# Antibody Fv substitutions against a Chitinophagaceae RNA-binding protein

Target, an RNA-binding protein from Chitinophagaceae (possibly a single domain): MNIKVSNLNRLTTVQHLLNLFVPFGVVQSVKIVKKDITGRSQGTGYVKMDRFSGNSAINGLNYFRFMNFYIEVSEAPM

Starting Fv, numbered sequentially along each chain: VH: QVQLVQSGAEVRKPGASVKVSCKASGDTFTDYDISWVRQAPGQGLEWMGSIYPAASNTAYAQKFQGRVTITADESTSTAYMELSSLRSEDTAIYYCARRPFDSHALDSWGKGTLVTVSS VL: DIQMTQSPSTLSASIGDRVTITCRASEGNPYHLAWYQQKPGKAPKLLIYKGNTLQSGAPSRFSGSGSGTDFTLTISSLQPDDFATYYCQQDYKMPETFGGGTKLEIK

Backbone model:
Amino acid sequence: MNIKVSNLNRLTTVQHLLNLFVPFGVVQSVKIVKKDITGRSQGTGYVKMDRFSGNSAINGLNYFRFMNFYIEVSEAPM
Amino acid sequence: QVQLVQSGAEVRKPGASVKVSCKASGDTFTDYDISWVRQAPGQGLEWMGSIYPAASNTAYAQKFQGRVTITADESTSTAYMELSSLRSEDTAIYYCARRPFDSHALDSWGKGTLVTVSS
Amino acid sequence: DIQMTQSPSTLSASIGDRVTITCRASEGNPYHLAWYQQKPGKAPKLLIYKGNTLQSGAPSRFSGSGSGTDFTLTISSLQPDDFATYYCQQDYKMPETFGGGTKLEIK
Repeated sequence: MNIKVSNLNRLTTVQHLLNLFVPFGVVQSVKIVKKDITGRSQGTGYVKMDRFSGNSAINGLNYFRFMNFYIEVSEAPM
Repeated sequence: QVQLVQSGAEVRKPGASVKVSCKASGDTFTDYDISWVRQAPGQGLEWMGSIYPAASNTAYAQKFQGRVTITADESTSTAYMELSSLRSEDTAIYYCARRPFDSHALDSWGKGTLVTVSS
Repeated sequence: DIQMTQSPSTLSASIGDRVTITCRASEGNPYHLAWYQQKPGKAPKLLIYKGNTLQSGAPSRFSGSGSGTDFTLTISSLQPDDFATYYCQQDYKMPETFGGGTKLEIK
């Protein structure tokens, strides 16, 4: 399962995102997409997990306050 | 220590708008978010929303979505909350409060701004 | 939304008593729970954050405990300055929510 994380603080690193997801299960991969210069406030990341752990993470982390931002966590298309 | 100085009391009629200011002094504005919390007479505390000024990142309680706008001006270290389409149940004290970066508590509060909505 | 249920809503106690106020979260395991004290006509004041960490300048007779969904604020020996209303708050998920409050009164 691929998981999209939106509204990340720009200070969020791959390690921060990994540490956030590890309590929910084995993290297969973590990626942070660099935002272009047209947007000021939003960072995007992707996390791969098995479907059970991924669903648990989405339920636990959607609207979670992370580094002063309320993140959005959902299953990514594709 | 940061002090949060709020604008004075306001009286409005139903259907009007109100804008309350919250000036941070004593520190930089860049390492805090500012939350707005209201308290109706004899009632508890209700979170309305917040802004992280350095990134202009806002969050709003769904109850107020579409009626509240929270903004900040870094050059004056001032946050603003504007509430539109006022009703009598919006009569309350409106507090601003700060939360330091990567913190989990509102550690400084303004003294509150009374907004009275009466016909 | 995470509902924060405080009990009791009103508590009558005498100076010197040990008092306990409870807060229950409706979901999850919010580890970011704060306790605030509010006196009439004043803004709330932070007492406890992260569930159990005493704010600088708060009296040591205040303590917080709990985990999961159940949290407590304890005053070990009640003083005259402690008669106020107490609120718990979660900032774990949006929207942030407060408990309904506990008014602590002189018996």

All structures and outcomes here came from prediction, and no affinity was measured.

## CDR-L3 and the target's strands

The mutant light Y92T/M94R came out ahead of the starting design in the prediction. Like the tyrosine before it, light Thr92 packed against target Phe64 and made a backbone hydrogen bond with target Arg65. Light Arg94 kept methionine's contacts with target Tyr63 and Tyr70 and added a salt bridge to target Glu72, while some heavy-chain contacts with target Met67 and Asn68 disappeared. The charge pair may have helped, but neither substitution was tested alone. This became the running best.

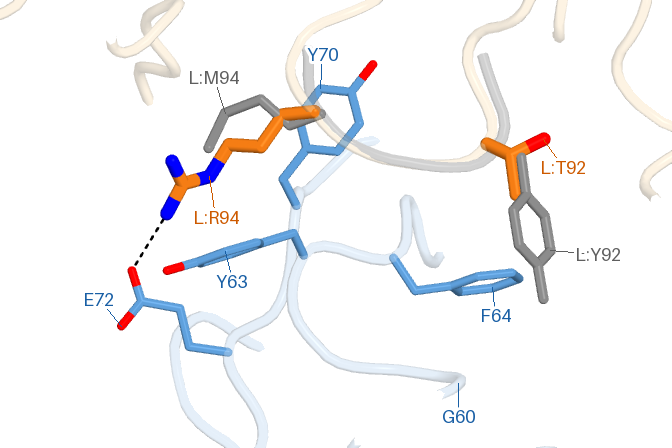
Light M94R and Y92T near target Tyr63, Phe64, Tyr70 and Glu72, with old side chains gray, new ones orange and target residues blue. Dashes in these pictures mark polar contacts in a single prediction; the text goes by what most predictions agree on, which may be fewer bonds.

Combining heavy F101Y/S103G with light R94F was predicted to be neutral, and the running best stayed. Heavy positions 101 and 103 lost their contacts with target Asn68 and Arg65, respectively. Light Phe94 kept the backbone bond to target Tyr63 and the packing on Tyr70, but no longer packed on Tyr63 or paired with Glu72. A new salt bridge from heavy Asp102 to target Arg65 may have compensated.

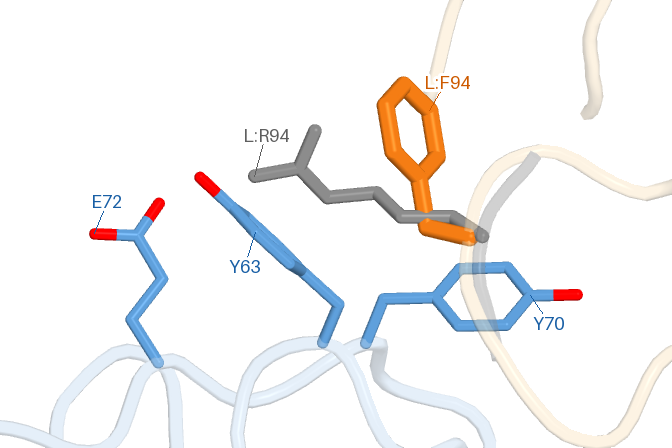
Light R94F with target Tyr63, Tyr70 and Glu72.

## The heavy-chain loops around target Arg65 to Phe69

Heavy Y52E was predicted to be harmless, with no gain to carry forward. Glutamate lay against target Phe69 as tyrosine had, suggesting that this contact did not require a ring. Heavy Asp102 lost its backbone hydrogen bond to target Asn68 at no evident cost.

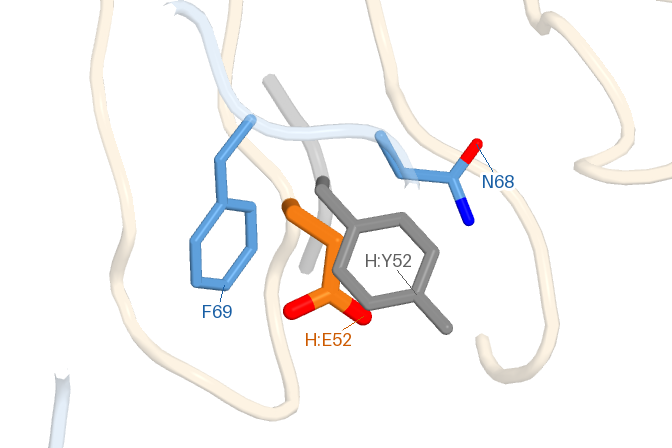
Heavy Y52E beside target Asn68 and Phe69.

Heavy D102S likewise left predicted binding about level with the running best and was not kept. The aspartate's backbone had bonded to target Asn68, whereas serine made no lasting contact. Light Asp91 gained a backbone hydrogen bond to target Tyr70, possibly offsetting the loss.

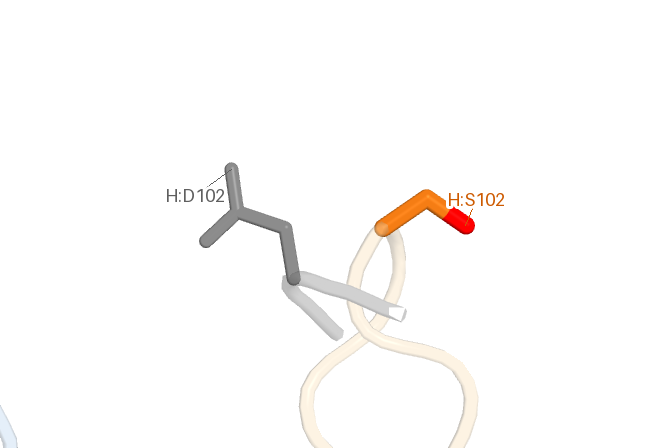
Heavy D102S, with the old binder laid onto the new pose and no target residue near enough to draw.

Heavy R99W was predicted to destabilize the complex severely. Heavy Arg99 had packed against target Arg65 despite their shared positive charge. Tryptophan kept the packing and removed the like-charge pairing, but light Glu96 stopped packing on target Tyr70. These changes hardly explain so large a drop; perhaps the rigid indole fitted poorly among the neighboring loops.

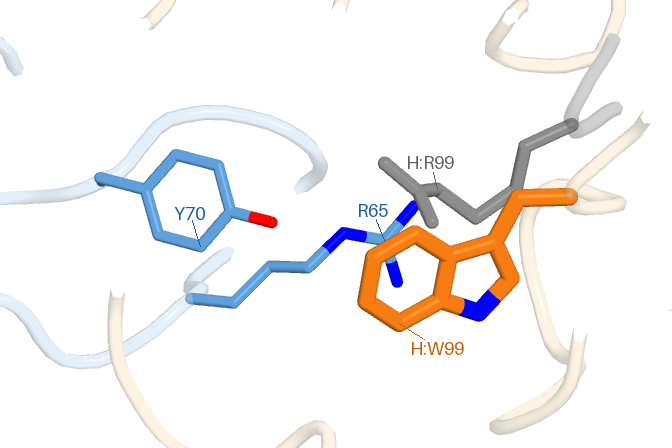
Heavy R99W with target Arg65 and Tyr70.

Heavy N57D/D102P together with light D91E came out far behind in the prediction. In the running best, heavy Asn57 had hydrogen-bonded to target Asn7 and packed on Phe69, heavy Asp102 had bonded through its backbone to target Asn68, and light Asp91 had formed a salt bridge with target Arg65. The mutant could not be placed reliably, so its contacts were unknown. Aspartate lacks asparagine's side-chain hydrogen-bond donor and proline constrains a loop, but no single cause could be assigned.

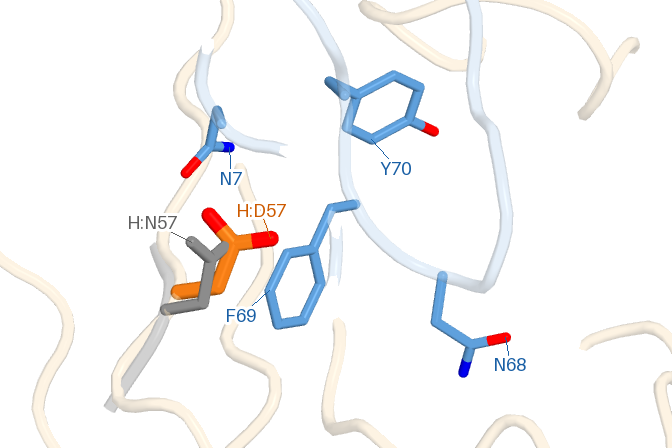
Heavy N57D, laid onto the earlier design's pose, near target Asn7, Asn68, Phe69 and Tyr70.

Heavy Y52W was predicted to improve binding and became the running best. Where tyrosine had packed only on target Phe69, tryptophan also reached Asn68 and Tyr70, so the broader ring probably helped by covering more of this partly aromatic surface. Light Glu96 also gained a salt bridge to target Arg65, although heavy Asp102 lost its bond to target Asn68 and light Asp91 its packing on target Arg65.

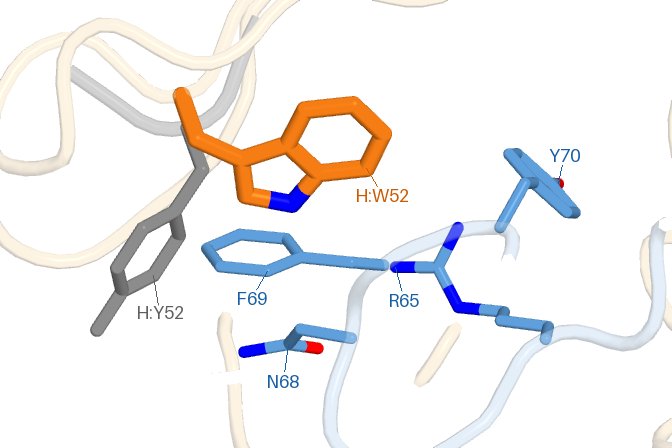
Heavy Y52W with target Arg65, Asn68, Phe69 and Tyr70.

## CDR-H2, CDR-L3 and the target's aromatic residues

The mutant carrying heavy W52Y/F101Y and light T92Y fell behind the running best in the prediction. Heavy Tyr52 again packed only on target Phe69, while heavy Tyr101 kept phenylalanine's contact with target Asn68. Light Tyr92 retained the backbone bond to target Arg65 but lost threonine's packing on Phe64. Giving up the tryptophan was a likely contributor, given its effect as a single substitution.

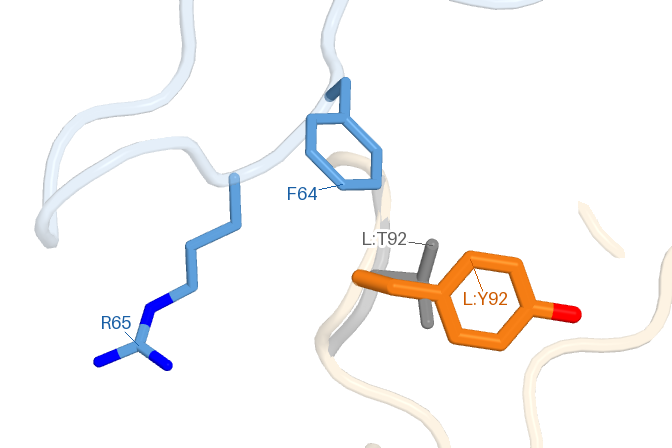
Light T92Y beside target Phe64 and Arg65.

Heavy A55Y/N57L with light T92Y was predicted to be strongly deleterious. Heavy Tyr55 packed on target Phe69 as alanine had. Heavy Leu57 also stayed on Phe69 and reached target Gln42, but could not make asparagine's hydrogen bond to target Asn7. Light Tyr92 preserved threonine's contacts this time, while heavy Ala59 came away from target Tyr70. The lost polar bond or added bulk in CDR-H2 may have been responsible.

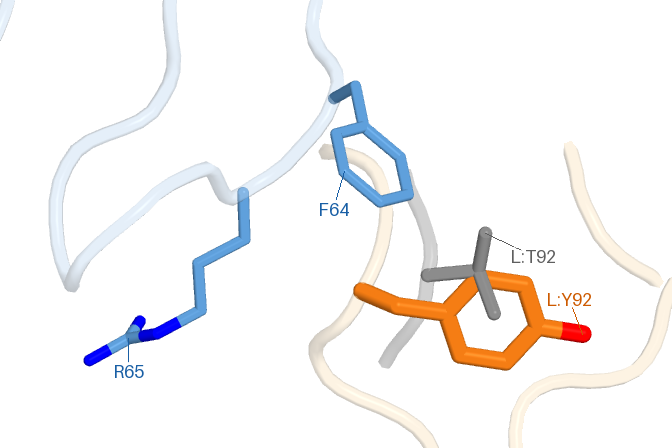
Light T92Y with target Phe64 and Arg65.

Heavy A55L/A59R plus light R94S was predicted to impair binding greatly. Heavy Leu55 and Arg59 kept the alanines' packing on target Phe69 and Tyr70, respectively, and Arg59 took over the salt bridge to target Glu72. Light Ser94 lost that bridge and the packing on target Tyr63, though its backbone bond remained. Pairing with Glu72 was evidently not sufficient. Since the earlier mutant with light Phe94 had tolerated the same losses, the small serine or the enlarged heavy side chains were plausible causes.

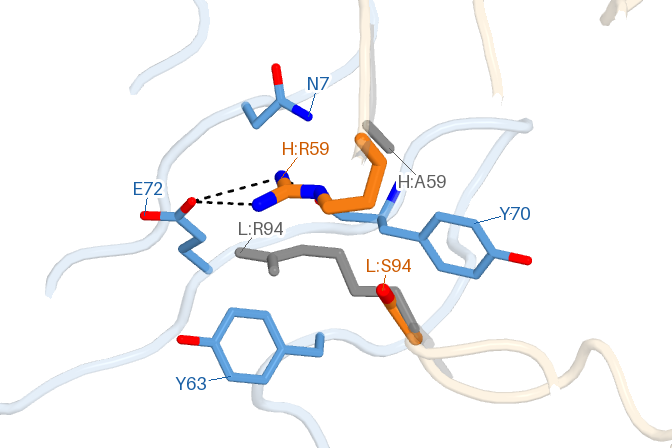
Light R94S and heavy A59R with target Asn7, Tyr63, Tyr70 and Glu72.

## The surroundings of target Arg65 and Asn68

On its own, heavy S103G was predicted to be neutral and was not adopted. Neither serine nor glycine held a steady contact with the target in this background, but their neighbors shifted. Heavy Phe101 left target Asn68, while heavy Asp102 packed on that residue, bonded to its backbone and formed a salt bridge with target Arg65. The exchange apparently brought no net gain.

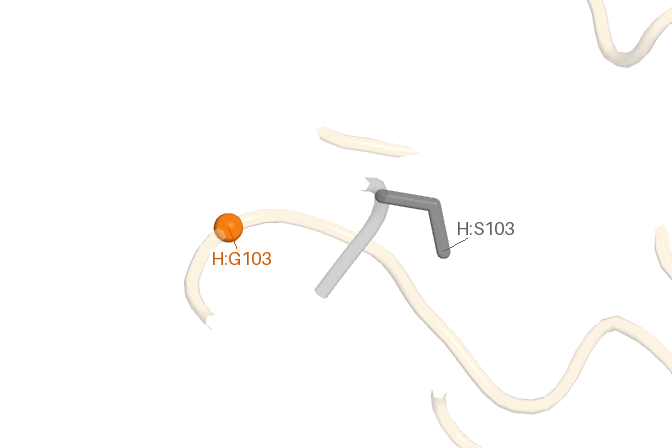
Heavy S103G, with the old binder laid onto the new pose and no target residue within drawing range.

Heavy W52K with light D91E/R94M was predicted to be harmful. Heavy Lys52 still packed on target Asn68 and Phe69 and bonded to the Asn68 backbone, but it lost Tyr70 and brought a positive charge near target Arg65. Light Glu91 formed a salt bridge with Arg65, which aspartate had only grazed. Light Met94 kept arginine's contacts except the bridge to target Glu72, and heavy Ala55 left target Phe69. Reduced packing and charge repulsion may have outweighed the new bonds.

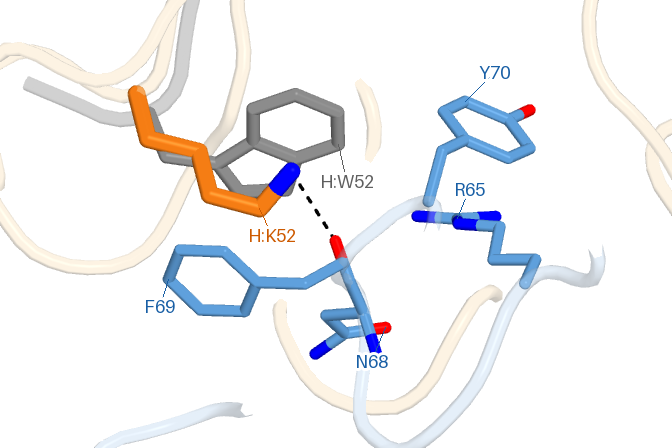
Heavy W52K with target Arg65, Asn68, Phe69 and Tyr70.

Heavy A55P was predicted to destabilize the complex. Alanine had rested against target Phe69, whereas proline merely brushed target Arg10. Heavy Trp52 also lost its packing on target Tyr70, and light Glu96 its salt bridge to target Arg65. Proline's restricted backbone may have reshaped CDR-H2, disturbing contacts beyond its own.

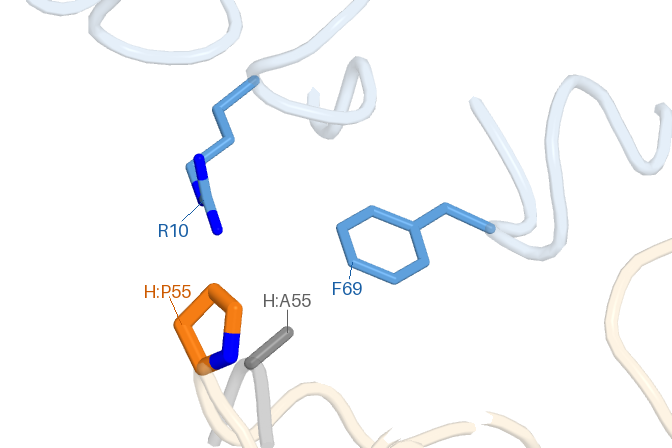
Heavy A55P with target Arg10 and Phe69.

## CDR-H1 and the light-chain loops

Heavy F29I made no appreciable difference in the prediction, so the running best stood. Neither phenylalanine nor isoleucine made lasting contact with the target, consistent with a tolerated hydrophobic swap outside the interface.

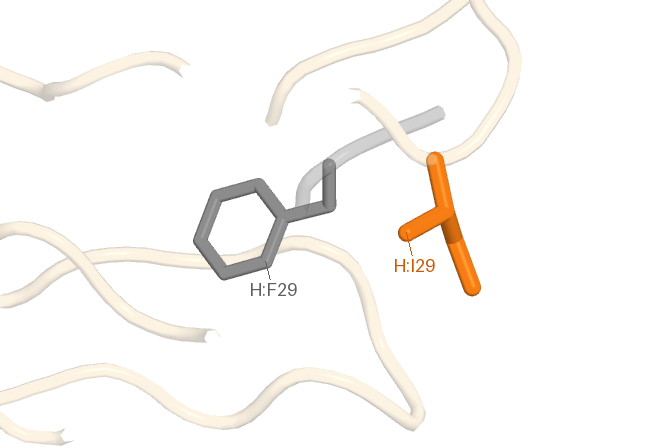
Heavy F29I, with the old binder laid onto the new pose and no target residue close enough to appear.

Heavy D33E/W52D combined with light E96R was predicted to be highly deleterious. Heavy Asp33 and light Glu96 had both formed salt bridges with target Arg65, Glu96 had also hydrogen-bonded to target Tyr70, and heavy Trp52 had covered target Asn68 to Tyr70. No trustworthy pose emerged for the mutant. Reversing a charge beside Arg65 while removing the indole could explain this, though the effects were not separated.

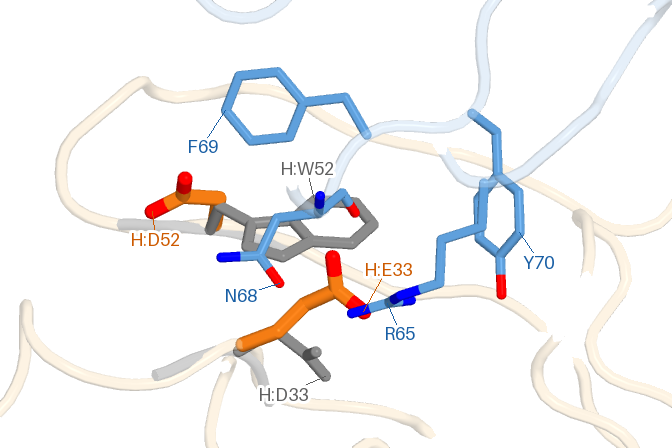
Heavy W52D and D33E, laid onto the earlier design's pose, near target Arg65, Asn68, Phe69 and Tyr70.

Heavy S103G with light H32S/K93Y was predicted to be beneficial and became the running best. Light Lys93 had bonded to the backbone of target Asn59 and Gly60 and packed on Tyr63; tyrosine kept the Gly60 bond and packed on target Phe64 instead. Light position 32 and heavy position 103 made no steady contact before or after. Heavy Asp102 replaced Phe101 at target Asn68 and paired with target Arg65, as it had with S103G alone. Because that mutant was neutral, the gain probably involved the light substitutions, perhaps through aromatic packing by Tyr93.

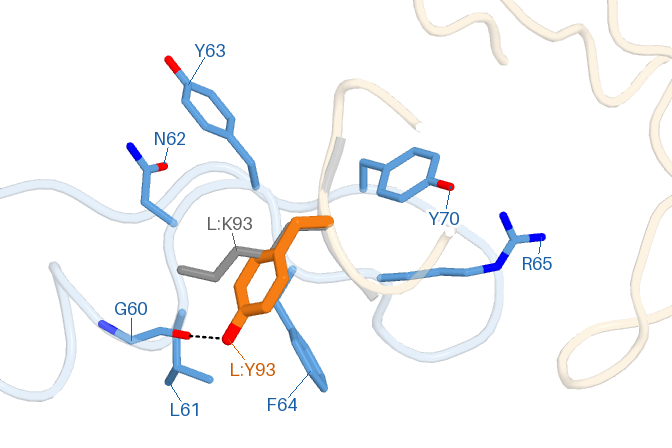
Light K93Y beside the target stretch from Gly60 to Arg65, along with Tyr70.

## What the target wanted from a binder

The best design carried heavy Y52W/S103G and light H32S/Y92T/K93Y/M94R. It had a confidently modelled interface and came out far ahead of the start in the prediction.

Final Fv: VH: QVQLVQSGAEVRKPGASVKVSCKASGDTFTDYDISWVRQAPGQGLEWMGSIWPAASNTAYAQKFQGRVTITADESTSTAYMELSSLRSEDTAIYYCARRPFDGHALDSWGKGTLVTVSS VL: DIQMTQSPSTLSASIGDRVTITCRASEGNPYSLAWYQQKPGKAPKLLIYKGNTLQSGAPSRFSGSGSGTDFTLTISSLQPDDFATYYCQQDTYRPETFGGGTKLEIK

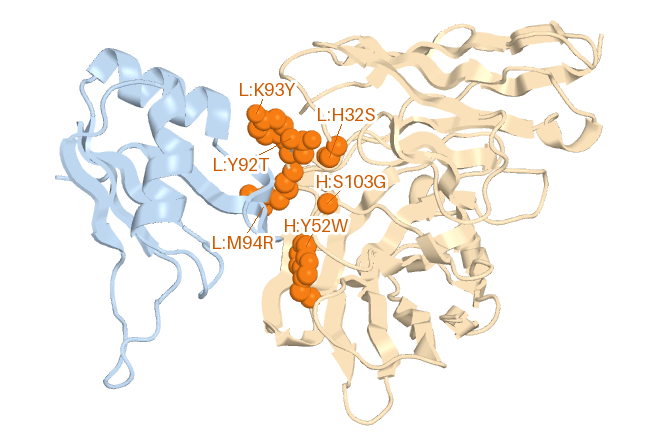
The whole final complex, with the target pale blue, the binder pale orange and side chains that differ from the start as orange spheres.

The predictions favored a broad aromatic side chain at heavy 52, where tryptophan covered target Asn68, Phe69 and Tyr70 and gave the only gain traced to a single substitution. Beside it, they favored retaining a small alanine at heavy 55 against target Phe69 and an asparagine at heavy 57 bonded to target Asn7.

Target Arg65 was met by acidic side chains at heavy 33, heavy 102 and light 96, although heavy Asp102 had been replaceable in an earlier background. The predictions also preferred arginine to tryptophan at heavy 99, despite the like charge.

In CDR-L3, light 92 and 94 made backbone bonds to target Arg65 and Tyr63 that survived varied side chains. The favored combination placed light Thr92 and Tyr93 against target Phe64, with light Arg94 lying along target Tyr63 and Tyr70 to reach Glu72.

The clearest substitutions to avoid, by prediction, were heavy R99W and A55P. Added bulk at heavy 55 or 59, replacement of heavy Asn57, and a positive charge at heavy 52 or light 96 were also suspect, but appeared only in mutants with several substitutions.